# A minibinder against a thioredoxin-like fold

The binder covers a broad surface on a thioredoxin-like fold domain-containing protein from Arcobacteraceae. This surface combines exposed strand edges, a hydrophobic patch where helix meets strand, and several loops. The starting design, 93 residues long, runs a strand between the target's strands and places helices and loops on either side.

Target sequence: MNDIKSNNNLKALLTNEYQVKIIDTMQNDVPSFLPFEGTVPAIFITNNDRFIGDSLKGYIPSNELMRYLIDIKKYLNENDKRTYYVF

Starting binder sequence: SSLSAKEVLRLLYELAKDESNPGKPEVLVLVYPPTPEAIEYLLKMFDAVDKFKNGEMSKEEAKRIYSEYSSKLSEILKKKGLKLNVGEDELKN

Modelled complex:
């Protein structure tokens, strides 16, 4: 029950609030703004061609990923307000 | 107590097949190669680490499985100047 609920929460967050993309590190150049060190697999969160927060590398538990995704949404909501205010 | 690392990677791989949510932030999963075969090797290694950490597999058996699949990937990665990290340090404890 709890594992099913946790899976649904992470899947829902990814499906509704994010775009997930696979980057073939040799087929396309890794975007130059990413701090990629050549260790795979690696996960980066980006918005408007900007790297956000820390990279997640290697063995990544679902609760760590989910907490990170929630924190990034909070950060973006606050900073979108400030950016809009400048206009 | 939720998704294993294997299940997280599988979920990300499946979600990446669909275009959705234009304008939303991106979760970029950097891999090489992104072929189904290589992804299955990664999943086998994550599964071994998961099972060892959960007490479902001995350290020796987890290391054997990890070594088998990591040798298949590391040769390819090394030729491209890439390193593999799928939780090898988790097996040292």
């Amino acid at each position: 029950m709890n594992d099913i609920k946790s899976n649904n929460n992470l899947k829902a967050l990814l499906t509704n609030e994010y775009q997930v993309k696979i980057i073939d590190t040799m087929q396309n150049d890794v975007p130059s703004f990413l701090p990629f060190e050549g260790t795979v697999p690696a996960i980066f969160i980006t918005n408007n061609d900007r790297f956000i927060g820390d990279s997640l590398k290697g063995y990544i538990p679902s609760n760590e990923l989910m907490r990170y995704l929630i924190d990034i949404k909070k950060y973006l909501n606050e900073n979108d307000k400030r950016t809009y205010y400048v206009f | 107590s939720s998704l294993s690392a294997k299940e997280v990677l599988r979920l990300l791989y499946e979600l990446a097949k669909d275009e959705s949510n234009p304008g939303k932030p991106e979760v970029l999963v950097l891999v090489y190669p992104p072929t189904p075969e290589a992804i299955e090797y990664l999943l086998k290694m994550f599964d071994a680490v998961d099972k060892f950490k959960n007490g479902e597999m001995s350290k020796e058996e987890a290391k054997r499985i990890y070594s088998e699949y990591s040798s298949k990937l590391s040769e390819i990665l090394k030729k491209k100047g890439l390193k593999l990290n799928v939780g090898e340090d988790e097996l040292k404890n």

All structures and binding changes here come from computation, not from experimental observation. Each design makes replacements in the binder and is compared with the reference, the best design up to that point.

## Around target Tyr59, Ser62 and Val40

The first design combines A5E in the binder's first helix with L77F in its third, and predicted binding is weaker. Binder Glu5 extends alanine's contact with target Tyr59 to Ile60 and Pro61, while Phe77 meets target Val40 as leucine did. Binder Phe46 and Val49 lose Tyr59, suggesting that the added bulk disturbs existing packing.

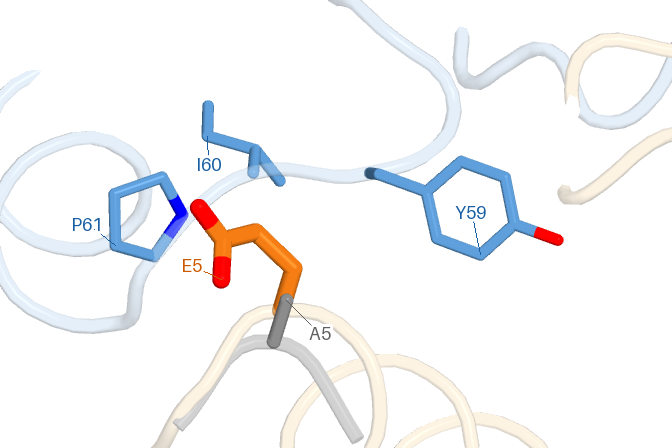
A5E beside target Tyr59, Ile60 and Pro61, with the old side chain gray, the new one orange and target residues blue. Throughout, dashed lines are the polar contacts of just the one model drawn; the text goes by what most predictions agree on, which may be fewer bonds.

With L3R and V49A, predicted binding also weakens. Binder Leu3, near the N-terminus, lay against target Asn7 and Ser62, and Val49, in the second helix, against Tyr59. Neither new residue holds a lasting contact, and binder Asp50 and Lys53 also leave Tyr59. Either replacement could be responsible.

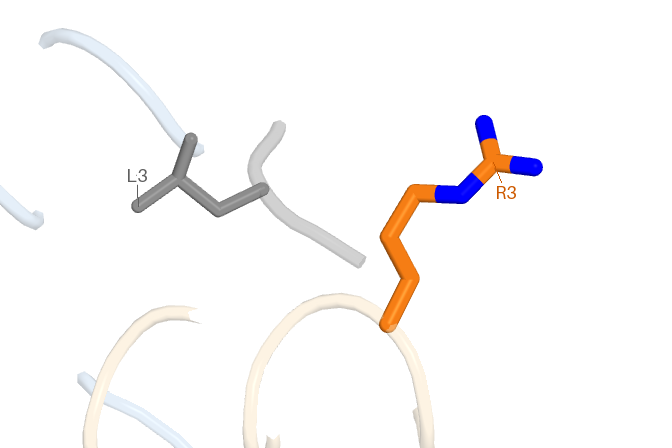
L3R, with the old binder laid onto the new pose and no target residue close enough to draw.

L84A leaves predicted binding about the same. This binder loop leucine only grazed target Thr39 and Val40, and alanine still grazes Val40, so the larger side chain probably adds little. The reference stays.

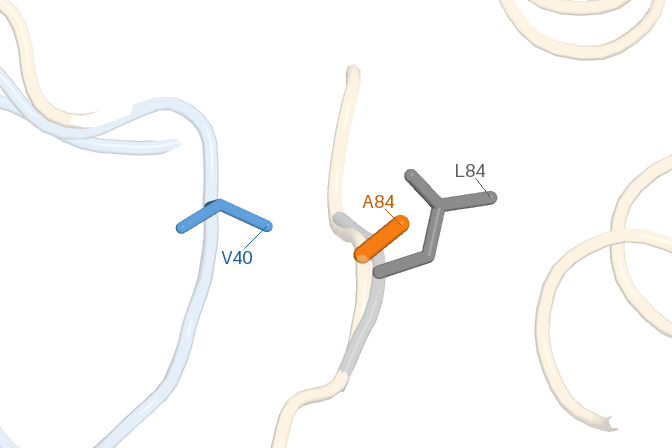
L84A beside target Val40.

Further along the loop, G87P gives weaker predicted binding. Proline rests against target Tyr59, which glycine hardly reached, but binder Val49 and Lys53 lose that ring. A rigid residue here may cost more packing than it adds.

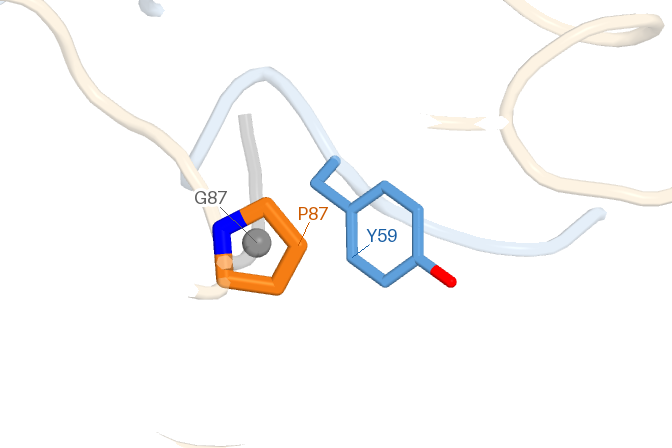
G87P beside target Tyr59.

## The central strand and first helix

V27M makes predicted binding stronger and becomes the reference. Binder Val27 lay against target Tyr18, Val20 and Ile45, with backbone hydrogen bonds to Gln19 and Lys21. Met27 instead lies along the Gln19 and Lys21 side chains and pairs with the Thr46 backbone.

The binder strand has slipped by one residue: Leu28 inherits the old backbone bonds of position 27, and Val31 takes Leu30's place against target Phe36 and Phe44. Because side chains alternate along a strand, this shift swaps the faces they occupy. The gain plausibly comes from the whole new register.

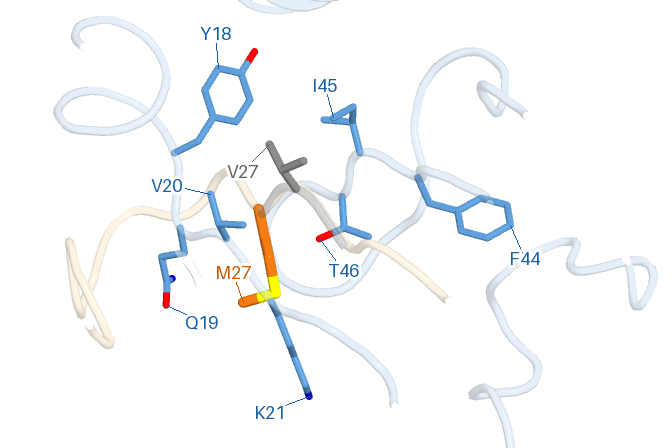
V27M among target Tyr18, Gln19, Val20, Lys21, Ile45 and Thr46.

Predicted binding is weaker with V31Q. Binder Val31 sat against target Ile23, Phe36 and Phe44, a hydrophobic site ill suited to an amide. Glutamine leaves it, hydrogen-bonds to target Tyr59 and pairs with the Ile23 and Thr25 backbone, as in the starting register. The new polar bond apparently cannot make up for the lost packing.

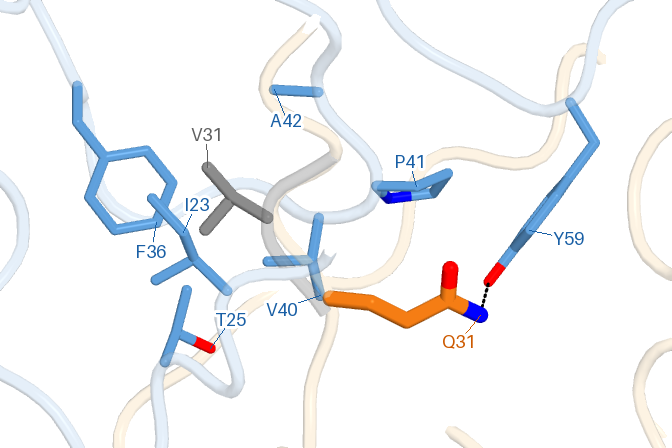
V31Q near target Ile23, Thr25, Phe36 and Tyr59.

A5V with L12K, both in the first helix, gives far weaker predicted binding. Binder Ala5 touched target Tyr59, and Leu12 touched Leu14. The model cannot place this design reliably, so its contacts are unknown. A charge against the hydrophobic patch is a plausible cause, but crowding by valine is not excluded.

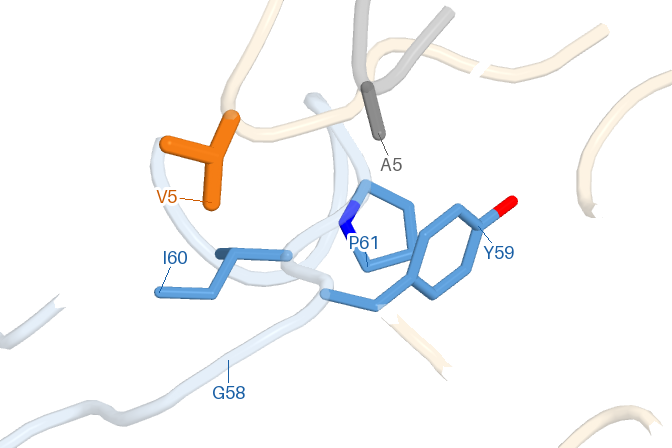
A5V near target Gly58, Tyr59, Ile60 and Pro61, with the variant laid onto the earlier pose.

## The loops and the strand beside them

L82G produces no appreciable change in predicted binding, and the reference is kept. Binder Leu82 lay against target Thr25, Phe36 and Gly38, and glycine gives up all of this. Those contacts seem dispensable.

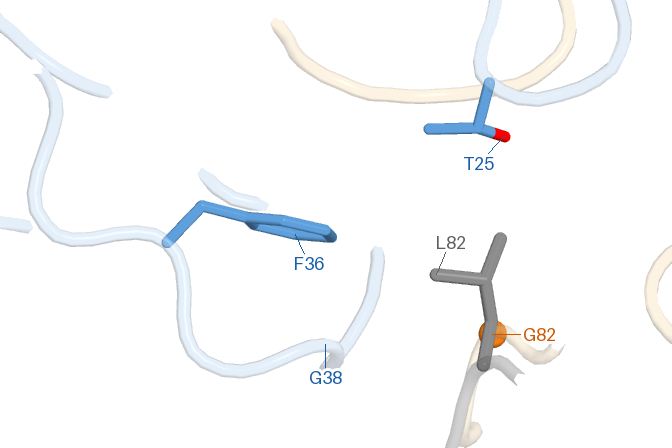
L82G near target Thr25, Phe36 and Gly38.

The loop replacements P34A and D89E strengthen predicted binding, and both are carried forward. Binder Pro34 touched target Ile22 and Asp24. Alanine loses Ile22 but adds a backbone hydrogen bond to Asp24, perhaps through the amide hydrogen that proline lacks. Binder Tyr32 also gains backbone pairing with target Thr25. Position 89 has no persistent contact before or after, so the contacts point toward Ala34, although its effect is not isolated.

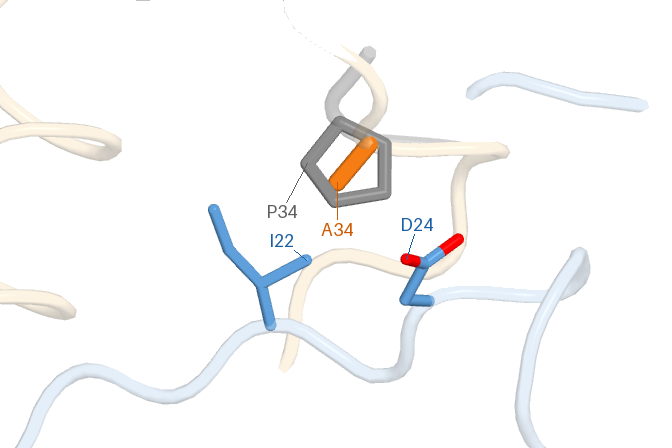
P34A beside target Ile22 and Asp24.

For L82V, predicted binding is weaker. Binder Val82 exchanges leucine's contacts with target Thr25, Phe36 and Gly38 for Val40. Glycine lost the same contacts without penalty, so that loss is an unlikely explanation. Valine's branching near the backbone may suit this loop poorly.

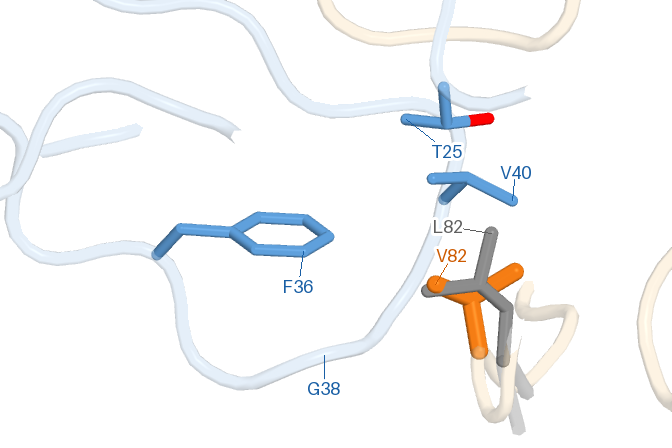
L82V among target Thr25, Phe36, Gly38 and Val40.

Combining L28W and L82Q makes predicted binding far weaker. Binder Leu28 fitted against target Ile43 and Ile45. Tryptophan moves to the opposite face, among target Ile23, Phe33, Leu34 and Phe44, and its backbone pairs with Phe44 as in the starting register. Binder Gln82 trades leucine's packing for a hydrogen bond to target Thr25. The large ring may undo the favorable register despite its extensive contacts, though glutamine could share the cost.

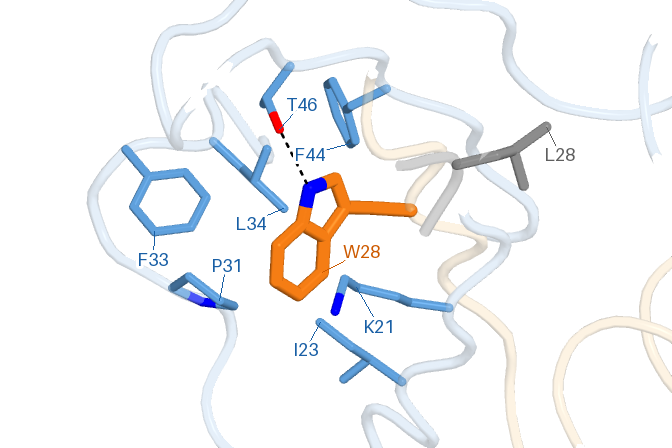
L28W near target Ile23, Phe33, Leu34 and Phe44, with the old binder laid onto the new pose.

E26Y, at the start of the binder strand, weakens predicted binding. Tyrosine retains contact with target Tyr18 and Leu76, keeps the backbone bond to Gln19 and adds Asn47. It cannot form glutamate's salt bridge with target Lys73, which probably matters more.

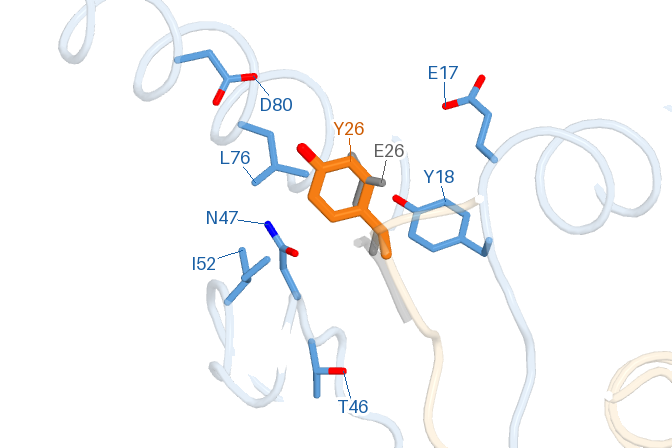
E26Y near target Tyr18, Asn47 and Leu76.

Predicted binding grows stronger with N85P and V86A, which together give the next reference. Binder Pro85 gives up asparagine's backbone bond to target Val40 and settles against Thr39 and Gly58. Ala86 drops valine's marginal contact with target Pro41 and Tyr59, while binder Phe46 gains Gly58. A stiffer, less bulky loop may fit better, but the two effects cannot be separated.

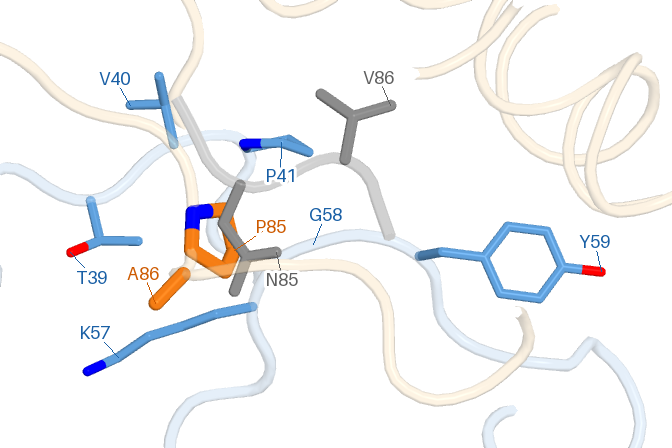
N85P and V86A near target Thr39, Val40, Pro41, Gly58 and Tyr59.

## Along target Thr15 to Ile22

Y13W together with E26Y yields weaker predicted binding. In the first helix, binder Trp13 touches target Ile22 just as tyrosine did. Tyr26 reaches target Ile52 but again forfeits the Lys73 salt bridge. E26Y was already unfavorable alone, so this says little about tryptophan.

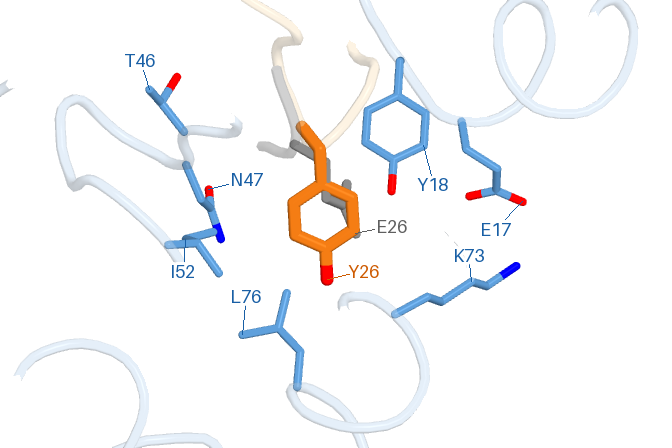
E26Y among target Tyr18, Asn47, Ile52, Lys73 and Leu76.

Pairing Y13W with N21H also leaves predicted binding weaker. Binder Trp13 keeps target Ile22. In the following loop, binder Asn21 hydrogen-bonded to the backbone of target Thr15 and Tyr18 and touched Asn16 and Gln19, whereas histidine only brushes Gln19. Losing that polar anchor may contribute, as may the larger ring at position 13.

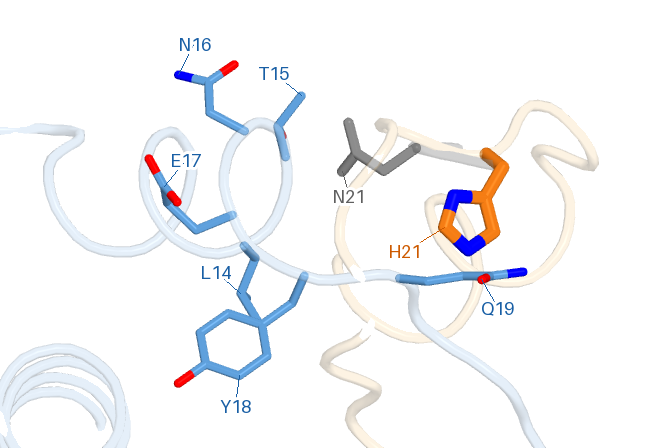
N21H near target Thr15, Asn16, Tyr18 and Gln19.

With N21D and P85N, predicted binding is essentially unchanged, and neither is adopted. Binder Asp21 loses asparagine's hydrogen bonds too, but binder Pro22 now meets target Asn16, Tyr18 and Gln19, possibly compensating. Binder Asn85 loses target Thr39, keeps Gly58 and restores the backbone bond to Val40. Neither Asn21 nor Pro85 therefore looks indispensable.

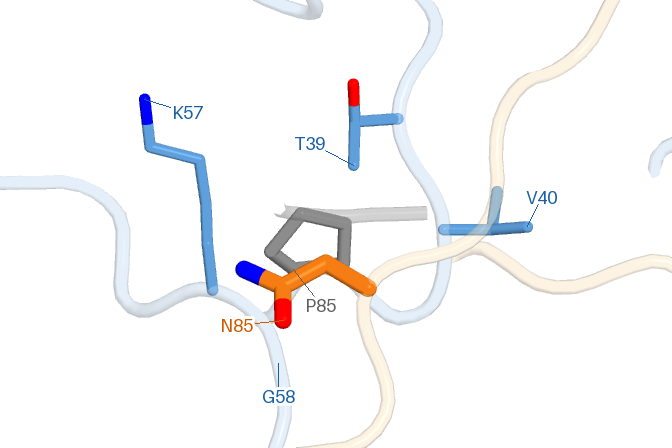
P85N near target Thr39, Val40, Lys57 and Gly58.

M27N results in weaker predicted binding. Binder Asn27 keeps the backbone pairing with target Thr46 and adds hydrogen bonds to Lys21 and Thr46, but loses Gln19. Methionine's long nonpolar chain probably covers this surface better than a short amide does.

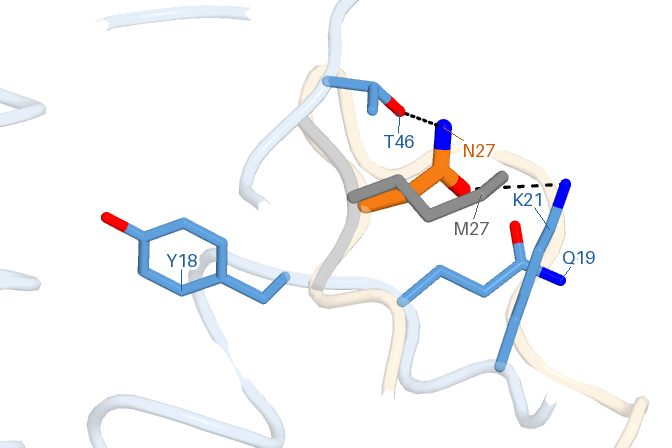
M27N among target Tyr18, Gln19, Lys21 and Thr46.

Predicted binding weakens with Y13I. Binder Ile13 still touches target Ile22, but binder Leu12 loses Val20, and Asn21 loses its bond to the Tyr18 backbone. The branched side chain may seat the helix less well than tyrosine's flat ring.

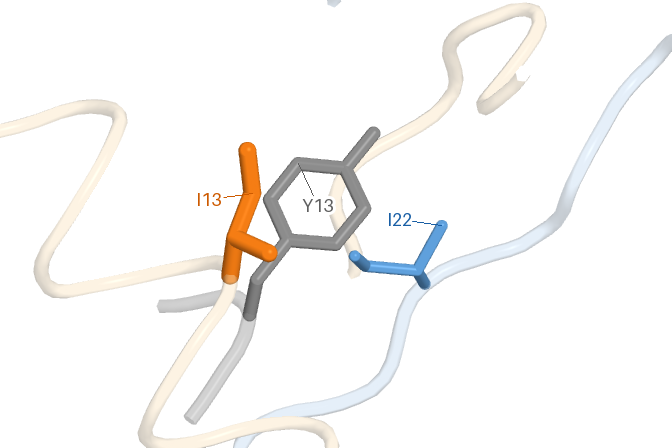
Y13I beside target Ile22.

M27S with K83G leads to far weaker predicted binding. Binder Ser27 keeps methionine's partners, target Gln19, Lys21 and Thr46. Gly83 keeps lysine's backbone bonds to target Gly38 and Val40 but loses Thr39. Elsewhere, the salt bridges or charged contacts of binder Lys24 with target Glu17 and binder Glu26 with target Lys73 are disrupted. Less buried surface and a looser loop may both contribute, but the local contacts do not fully explain so large a drop.

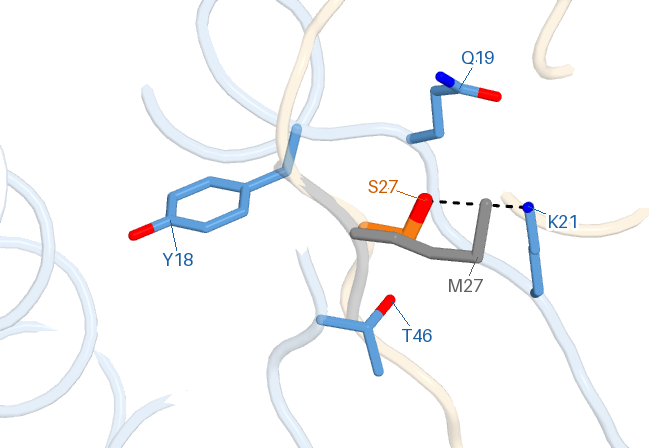
M27S among target Tyr18, Gln19, Lys21 and Thr46.

## The whole interface

The best design carries V27M, P34A, N85P, V86A and D89E. Its predicted binding is far stronger than that of the starting design, and its interface is modelled with confidence.

Final binder sequence: SSLSAKEVLRLLYELAKDESNPGKPEMLVLVYPATPEAIEYLLKMFDAVDKFKNGEMSKEEAKRIYSEYSSKLSEILKKKGLKLPAGEEELKN

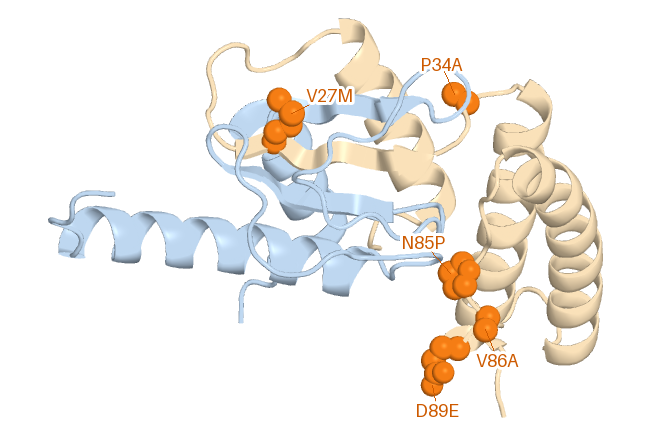
The final complex, with the target pale blue, the binder pale orange and side chains that differ from the start as orange spheres.

The predictions favor a binder strand paired with target Gln19 to Thr25 on one edge and Ala42 to Thr46 on the other. In the preferred register, binder position 26 offers an acid to target Lys73, and position 27 a long nonpolar chain to Gln19 and Lys21. Moderate hydrophobic side chains at 28 and 31 meet target Ile43 and Ile45, and Ile23, Phe36 and Phe44, respectively.

Around this strand, the favored design lays binder Leu11, Leu12 and Leu15 over the target's Leu14 and Val20 patch, with Tyr13 on Ile22. Binder Ala5, Phe46, Val49, Asp50 and Lys53 surround target Tyr59. In the loops, binder Ala34 bonds to target Asp24 and Pro85 rests on Thr39 and Gly58, though each was gained as part of a pair. Binder positions 82 and 84 can lose bulk with little predicted effect.

The predictions disfavor tyrosine at binder position 26, a short polar residue at 27, glutamine at 31, isoleucine at 13, valine at 82 and proline at 87. Evidence from paired replacements also argues against a charge at 12 and a large ring at 28. On this surface, extra contacts seem unhelpful when they come at the expense of the strand register or the packing around target Tyr59.